The target is a Mei2-like C-terminal RNA recognition motif domain-containing protein from Perkinsus olseni: MSPIALQTPVAAEIGPTPRGGVTTWMMRNVPSRYTQGELMQEISLAGFEGRFDFFYLPLDRVSMANAGNCFINFTTAEDASEFFDFFAGRVLGRFGSRKVVEVVPAAIQGLPI

The starting antibody Fv is: VH: QVQLKESGPDLVQPSQTLSLTCTVSGFSVTGYEVHWVRQPPGKGLEWVGTLYSGDTTVYNSALKSRLSISRDTSKNQVFLKLSSLETEDTAMYYCTRPDDDLREYLALAYWGQGTSVTVSS VL: DIQMTQTTSSLSASLGDRVTFSCRASQDILNLLNWYQQKPDGTVKLLIFYADDLHSGVPSRFSGSGSGTDYSLTIANLEQEDFATYFCQQSFSKRFTFGSGTKLEIK

Folding the sequences together gives this model.
Amino acid sequence: MSPIALQTPVAAEIGPTPRGGVTTWMMRNVPSRYTQGELMQEISLAGFEGRFDFFYLPLDRVSMANAGNCFINFTTAEDASEFFDFFAGRVLGRFGSRKVVEVVPAAIQGLPI
Amino acid sequence: QVQLKESGPDLVQPSQTLSLTCTVSGFSVTGYEVHWVRQPPGKGLEWVGTLYSGDTTVYNSALKSRLSISRDTSKNQVFLKLSSLETEDTAMYYCTRPDDDLREYLALAYWGQGTSVTVSS
Amino acid sequence: DIQMTQTTSSLSASLGDRVTFSCRASQDILNLLNWYQQKPDGTVKLLIFYADDLHSGVPSRFSGSGSGTDYSLTIANLEQEDFATYFCQQSFSKRFTFGSGTKLEIK
């Protein structure tokens, strides 16, 4: 059995995120071809338009592709919980990617500016 | 080897509570989500709800006020309860789950045979 | 909720024909769409996931296509076992939804 199969149950879980005010997520394993605009559009299609107030998909300076992680802050913990439930353990729809995204609490919580 | 089998009453009256059981084998209900899908006679498939690990549920919004999905891990069973039955709840009821490598696609590879439920006075 | 529309309720065809089923989503679902076959006895089988990927064990005469809001399933060289009802399902949301189905009948 592959290590990916052992990770799937956690990634497929839709349960509530830990209580305690998590509002900022890091999404890992973003396919390298995504631009910030494309990823924000997919998140908006999922119903999150107007529900986050910070979004950043860093570029890798050598490749000029995204660095594989994005950061997103939600205006409420409830919206953050819904984002986790929607995206954790799923694939993103563009570019035929098979990457299973992960959603983990960001080290710095809250609106960075 | 993965199998799901639905069971329960075939005839119930309006206003009663429907209780269905999905008995599974070849996997543990603690490790996999189980979906309930129903099909009214002559109509299409309708997602009812899902039980995830840790007993987290997601329900069809039209049914959620009347719906409860739970499990008994020691018996490897998932339960559907639908209260305040209406004749429109008449349907074939299926339990289903995705293939191991298709969970992230919500692609439902394993289906039970279905159990027919008629809601009639 | 994302609605899935299969406008055609039934199709008639003969053995050996090529048929195409259509499915439309109420919003862009980014190819996160699956296809199912339901036999007359009620047995349901997954055919296609992610718009065009064949599930293991499904014959190669089945294929999927489409993007955005418009998707299709094609069966080439129809066989007797292919006369069944076909459903699309969006998997963009964990609150997934099905089309109403298209029944394939023998001419």

The site combines helical residues, including E42, L45, A46, D85 and F86, with a loop spanning R90 to V100. Antibody residues are marked heavy or light and numbered sequentially along each chain; unmarked residues are the target's. All structures and binding effects here are computed predictions, not laboratory measurements. The starting design is the first reference.

## Candidate 1

What does heavy Y52T + heavy T56A + light K94E do, when the tyrosine grazes I14, the threonine touches P16 and the lysine hydrogen-bonds to D85's backbone?

A much weaker binder is expected. No reliable pose emerges, though glutamate near D85 might be repelled.

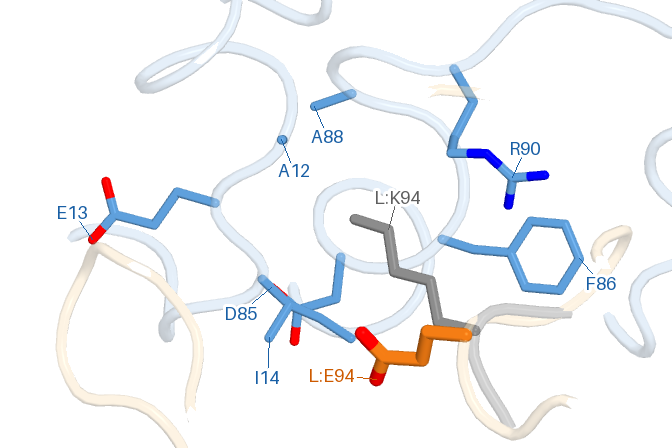
Light K94E overlaid on the earlier pose near I14 and D85, with the old side chain gray, the new orange and target residues blue. Each close-up shows one of several predicted models, with close polar atoms joined by dashes; the description keeps to bonds found in a majority of the models.

## Candidate 2

What about heavy Y52L + heavy R103K + light L32F + light K94V, whose original residues lie by I14, A12, G93 and D85, respectively?

This is expected to be a stronger binder and becomes the reference. The pose shifts: heavy L52 and heavy T56 meet D85, light F32 covers V91 through G93, and light V94 touches F86 while bonding backbone to backbone with A46. Better hydrophobic packing may contribute, but no mutation is isolated.

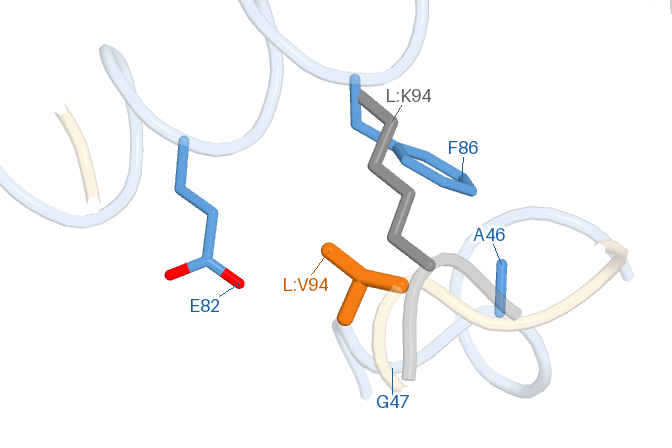
Light K94V near A46 and F86, with the old binder overlaid on the new pose.

## Candidate 3

How does heavy D55G + heavy E104K + heavy L106G fare, where the aspartate skims D85, the glutamate contacts R90, V91 and V100, and the leucine meets F86 and R90?

The expected result is a stronger binder, so all three carry forward into the reference. Heavy K104 keeps the backbone bond to V91, and both glycines make little contact. Removing a negative charge near D85 may help.

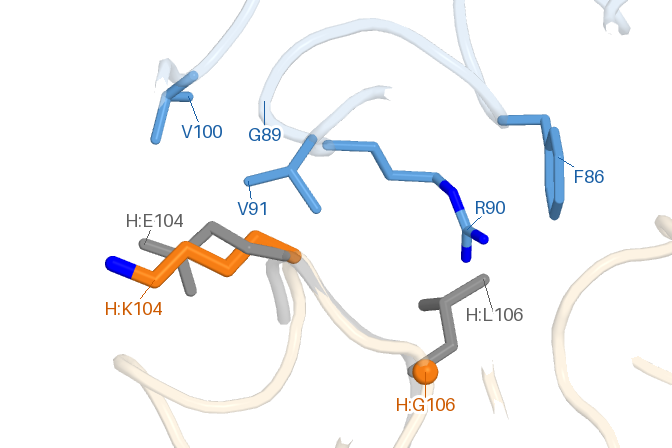
Heavy E104K + heavy L106G beside F86, R90 and V91.

## Candidate 4

What follows from heavy K104W + light L30S + light Y50E + light F92V, replacing residues that rest against V91, R94, R98 and L45, respectively?

It is expected to be a far weaker binder, with no dependable placement. Losing light-chain packing or crowding the loop with tryptophan could be responsible.

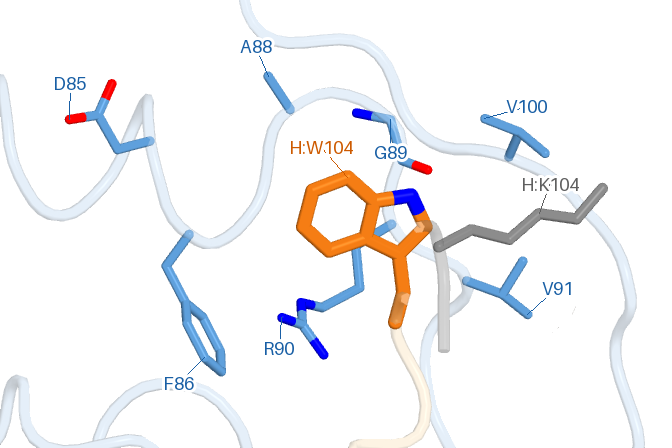
Heavy K104W near R90, V91 and V100.

## Candidate 5

And light Y50F + light S91N + light F92K, where the tyrosine touches V91 and R98, the serine's backbone bonds to R90, and the phenylalanine covers E42, L45 and A46?

A weaker binder is expected. The R90 bond survives, but light F50 makes only faint contact and light K92 retains just L45. Lysine probably suits this largely nonpolar patch poorly.

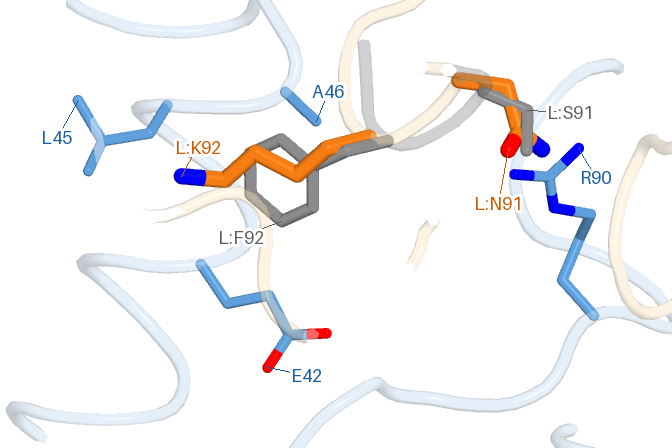
Light F92K + light S91N beside L45, A46 and R90.

## Candidate 6

What happens with heavy L52D + heavy Y105E + light S93V, whose predecessors contact D85, the V91/R98 pair and A46's backbone, respectively?

This candidate is expected to be a much weaker binder. Its pose is uncertain; repulsion between heavy D52 and D85 is one possible cause.

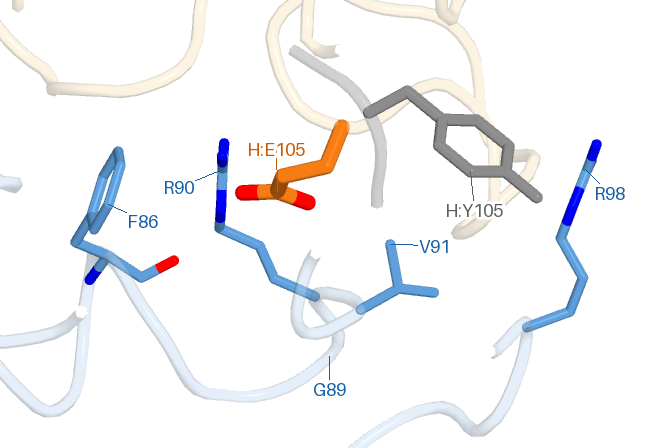
Heavy Y105E overlaid on the earlier pose near V91 and R98.

## Candidate 7

How does heavy L52Y + heavy T57N + heavy Y105Q compare, when the leucine meets D85, the threonine brushes E82 and the old tyrosine engages V91 and R98?

Predicted binding is about unchanged. Heavy Y52 adds F86 and heavy Q105 bonds to R90's backbone, perhaps offsetting lost contacts with V91.

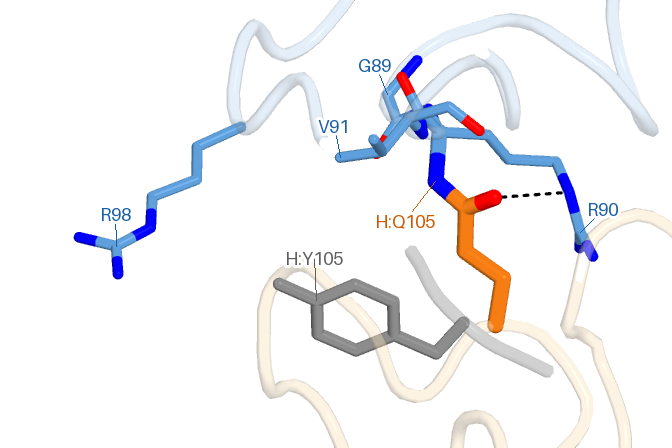
Heavy Y105Q near R90, V91 and R98.

## Candidate 8

What comes of heavy L52Y + heavy K104Q + light F32L, where the leucine touches D85, the lysine R90 and V91, and the phenylalanine V91 through G93?

A comparable binder is expected. Heavy Q104 preserves the V91 backbone bond, and heavy Y52 reaching F86 may balance light L32's looser fit.

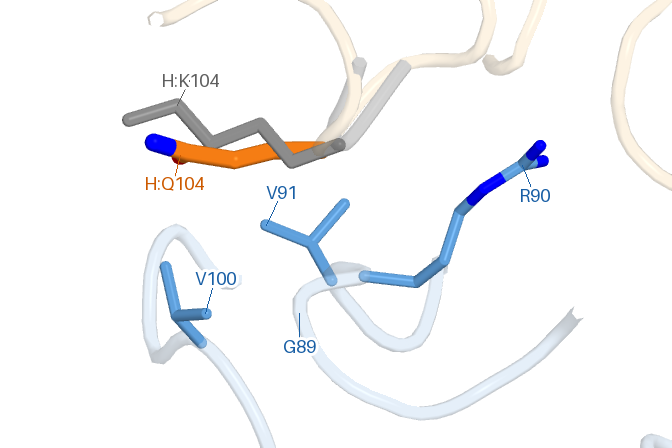
Heavy K104Q beside V91 and V100.

## Candidate 9

What about heavy T56N + heavy K103R + light V94M, where the threonine contacts S81, E82 and D85, the lysine grazes R90, and the valine meets F48 and F86?

It is expected to be a weaker binder. Heavy N56 and heavy R103 add hydrogen bonds and light M94 adds G47, but the arginine's positive charge sits close to R90, possibly outweighing those gains.

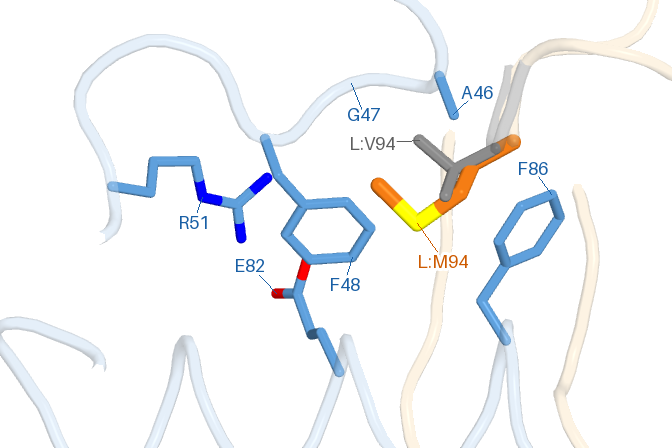
Light V94M near G47, F48 and F86.

## Candidate 10

How does heavy Y105T + light L30G + light F32L + light D53S fare, replacing three residues lying along V91 to R94 and an aspartate salt-bridged to R98?

Expected binding stays about level. Loop packing thins, but light S53 hydrogen-bonds to R98 and light D28 gains a salt bridge with R94, which may compensate.

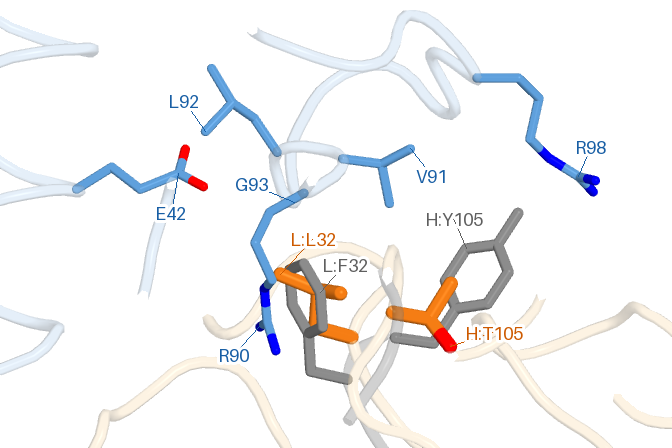
Light F32L + heavy Y105T beside V91, G93 and R98.

## Candidate 11

What does heavy T56S + heavy V58A + heavy K104P + light V94R do at positions touching D85, E82, V91 and F86, respectively?

The prediction is a similarly strong binder. Heavy S56 and heavy P104 keep the bonds to D85 and V91. Heavy A58 loses contact, while light R94 pairs with E82 but approaches positively charged R51, plausibly an even trade.

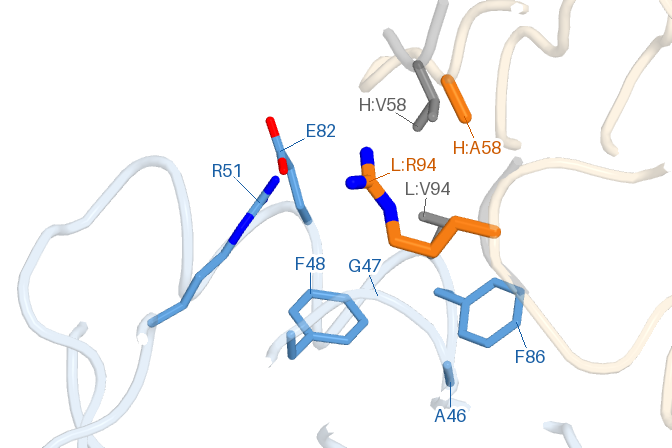
Light V94R + heavy V58A near R51, E82 and F86.

## Candidate 12

And heavy G54N + light L30I + light S93F, where the glycine skims D85, the leucine touches E42, G93 and R94, and the serine bonds to A46's backbone?

A far weaker binder is expected. Light I30 keeps the same partners, but light F93 trades the hydrogen bond for packing, and heavy T56 loses S81, E82 and its backbone bond to D85. Added bulk may displace that heavy-chain loop.

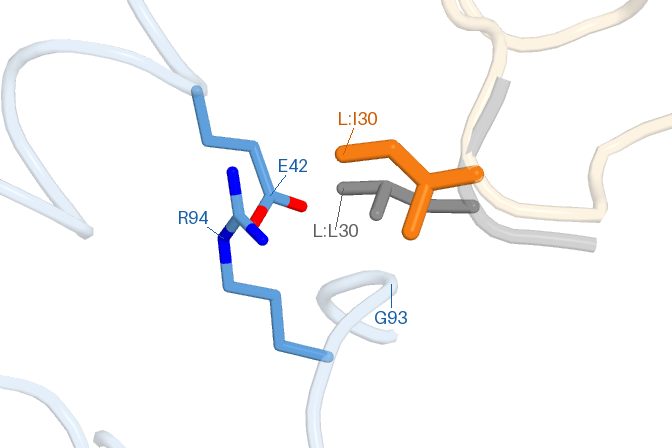
Light L30I beside E42, G93 and R94.

## Candidate 13

What follows from heavy T56S + heavy K104E + light F32L, whose current residues bond to D85, bond to V91 and cover V91 through G93, respectively?

It is expected to bind about as well as the reference. Light L32 sits loosely, but the D85 and V91 bonds persist, suggesting that charge matters little at heavy 104.

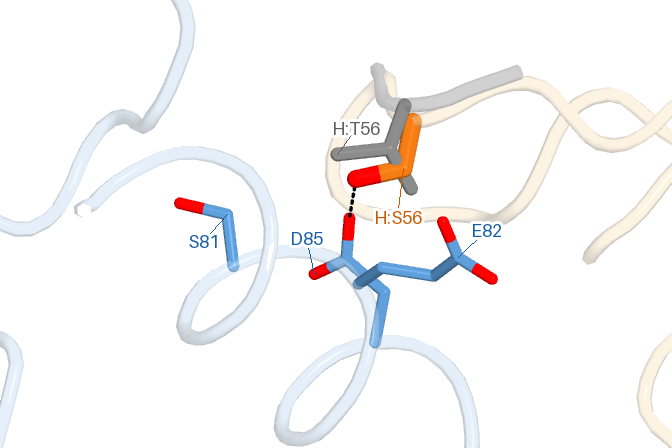
Heavy T56S near S81, E82 and D85.

## Candidate 14

How does heavy L52V + heavy T56S + light L30W + light S91T compare, with both heavy positions contacting D85, light L30 touching E42 and light S91 bonding to R90?

This is expected to be a much weaker binder. Light W30 exchanges E42 for L45, heavy S56 retains only a hydrogen bond to D85, and heavy K104 loses its V91 bond. Tryptophan or the branched replacements may unsettle the fit.

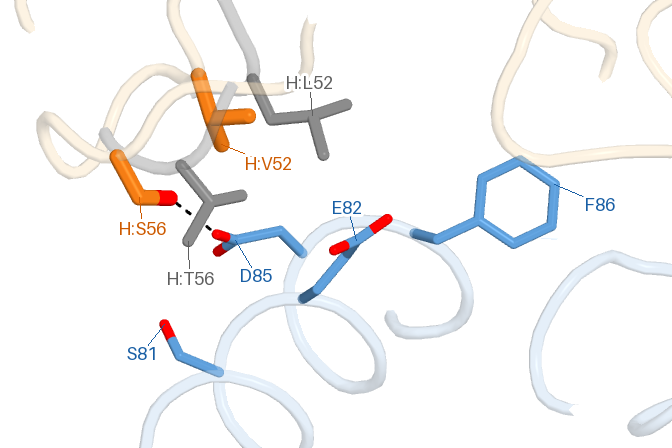
Heavy T56S + heavy L52V beside E82, D85 and F86.

## Candidate 15

What happens with heavy L52F + heavy G54P + light F92W, where the leucine and glycine lie by D85 and the old phenylalanine spans E42, L45 and A46?

The expectation is a far weaker binder. Light W92 keeps only E42, and heavy T56 loses packing and its backbone bond to D85. Proline may distort the heavy-chain loop, or tryptophan may be too large.

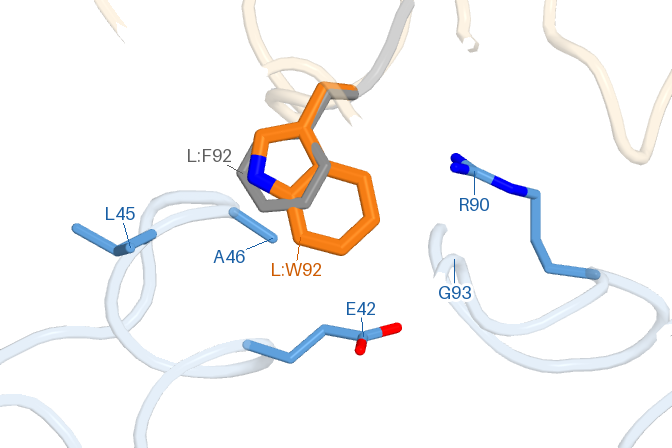
Light F92W near E42, L45 and A46.

## What does this target want?

Candidate 3, which includes candidate 2's mutations, is best overall and is expected to be a far stronger binder than the start, with a confidently predicted interface: VH: QVQLKESGPDLVQPSQTLSLTCTVSGFSVTGYEVHWVRQPPGKGLEWVGTLLSGGTTVYNSALKSRLSISRDTSKNQVFLKLSSLETEDTAMYYCTRPDDDLKKYGALAYWGQGTSVTVSS VL: DIQMTQTTSSLSASLGDRVTFSCRASQDILNFLNWYQQKPDGTVKLLIFYADDLHSGVPSRFSGSGSGTDYSLTIANLEQEDFATYFCQQSFSVRFTFGSGTKLEIK

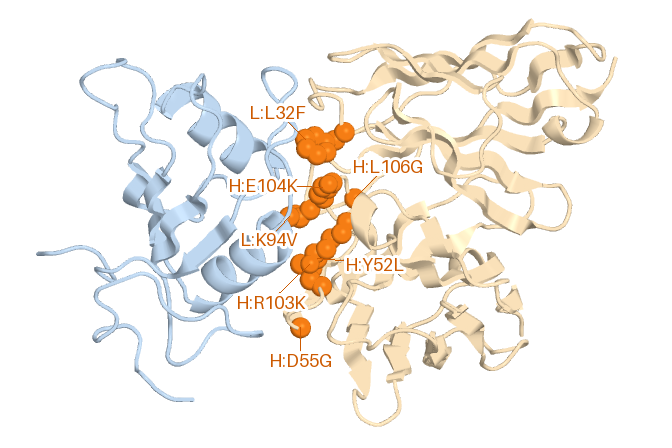
The final complex, with the target pale blue, the binder pale orange and side chains that differ from the start as orange spheres.

Against E82 and D85, the predictions favor a small hydroxyl side chain at heavy 56, leucine or tyrosine at heavy 52, and glycines at heavy 54 and 55. They favor phenylalanine at light 92 over L45 and A46, hydrogen-bonding serine at light 93, and valine at light 94 against F48 and F86, although arginine also appears tolerated there.

The target's R90 to V100 loop is held by backbone bonds from light S91 and heavy 104, with light Y50 and light D53 meeting R98. Heavy 104, heavy 105 and light 32 accept some variety.

The predictions disfavor acids near D85, arginine crowding R90, and large aromatics at light 30 or 93. Because every mutation comes with others, each preference remains an inference.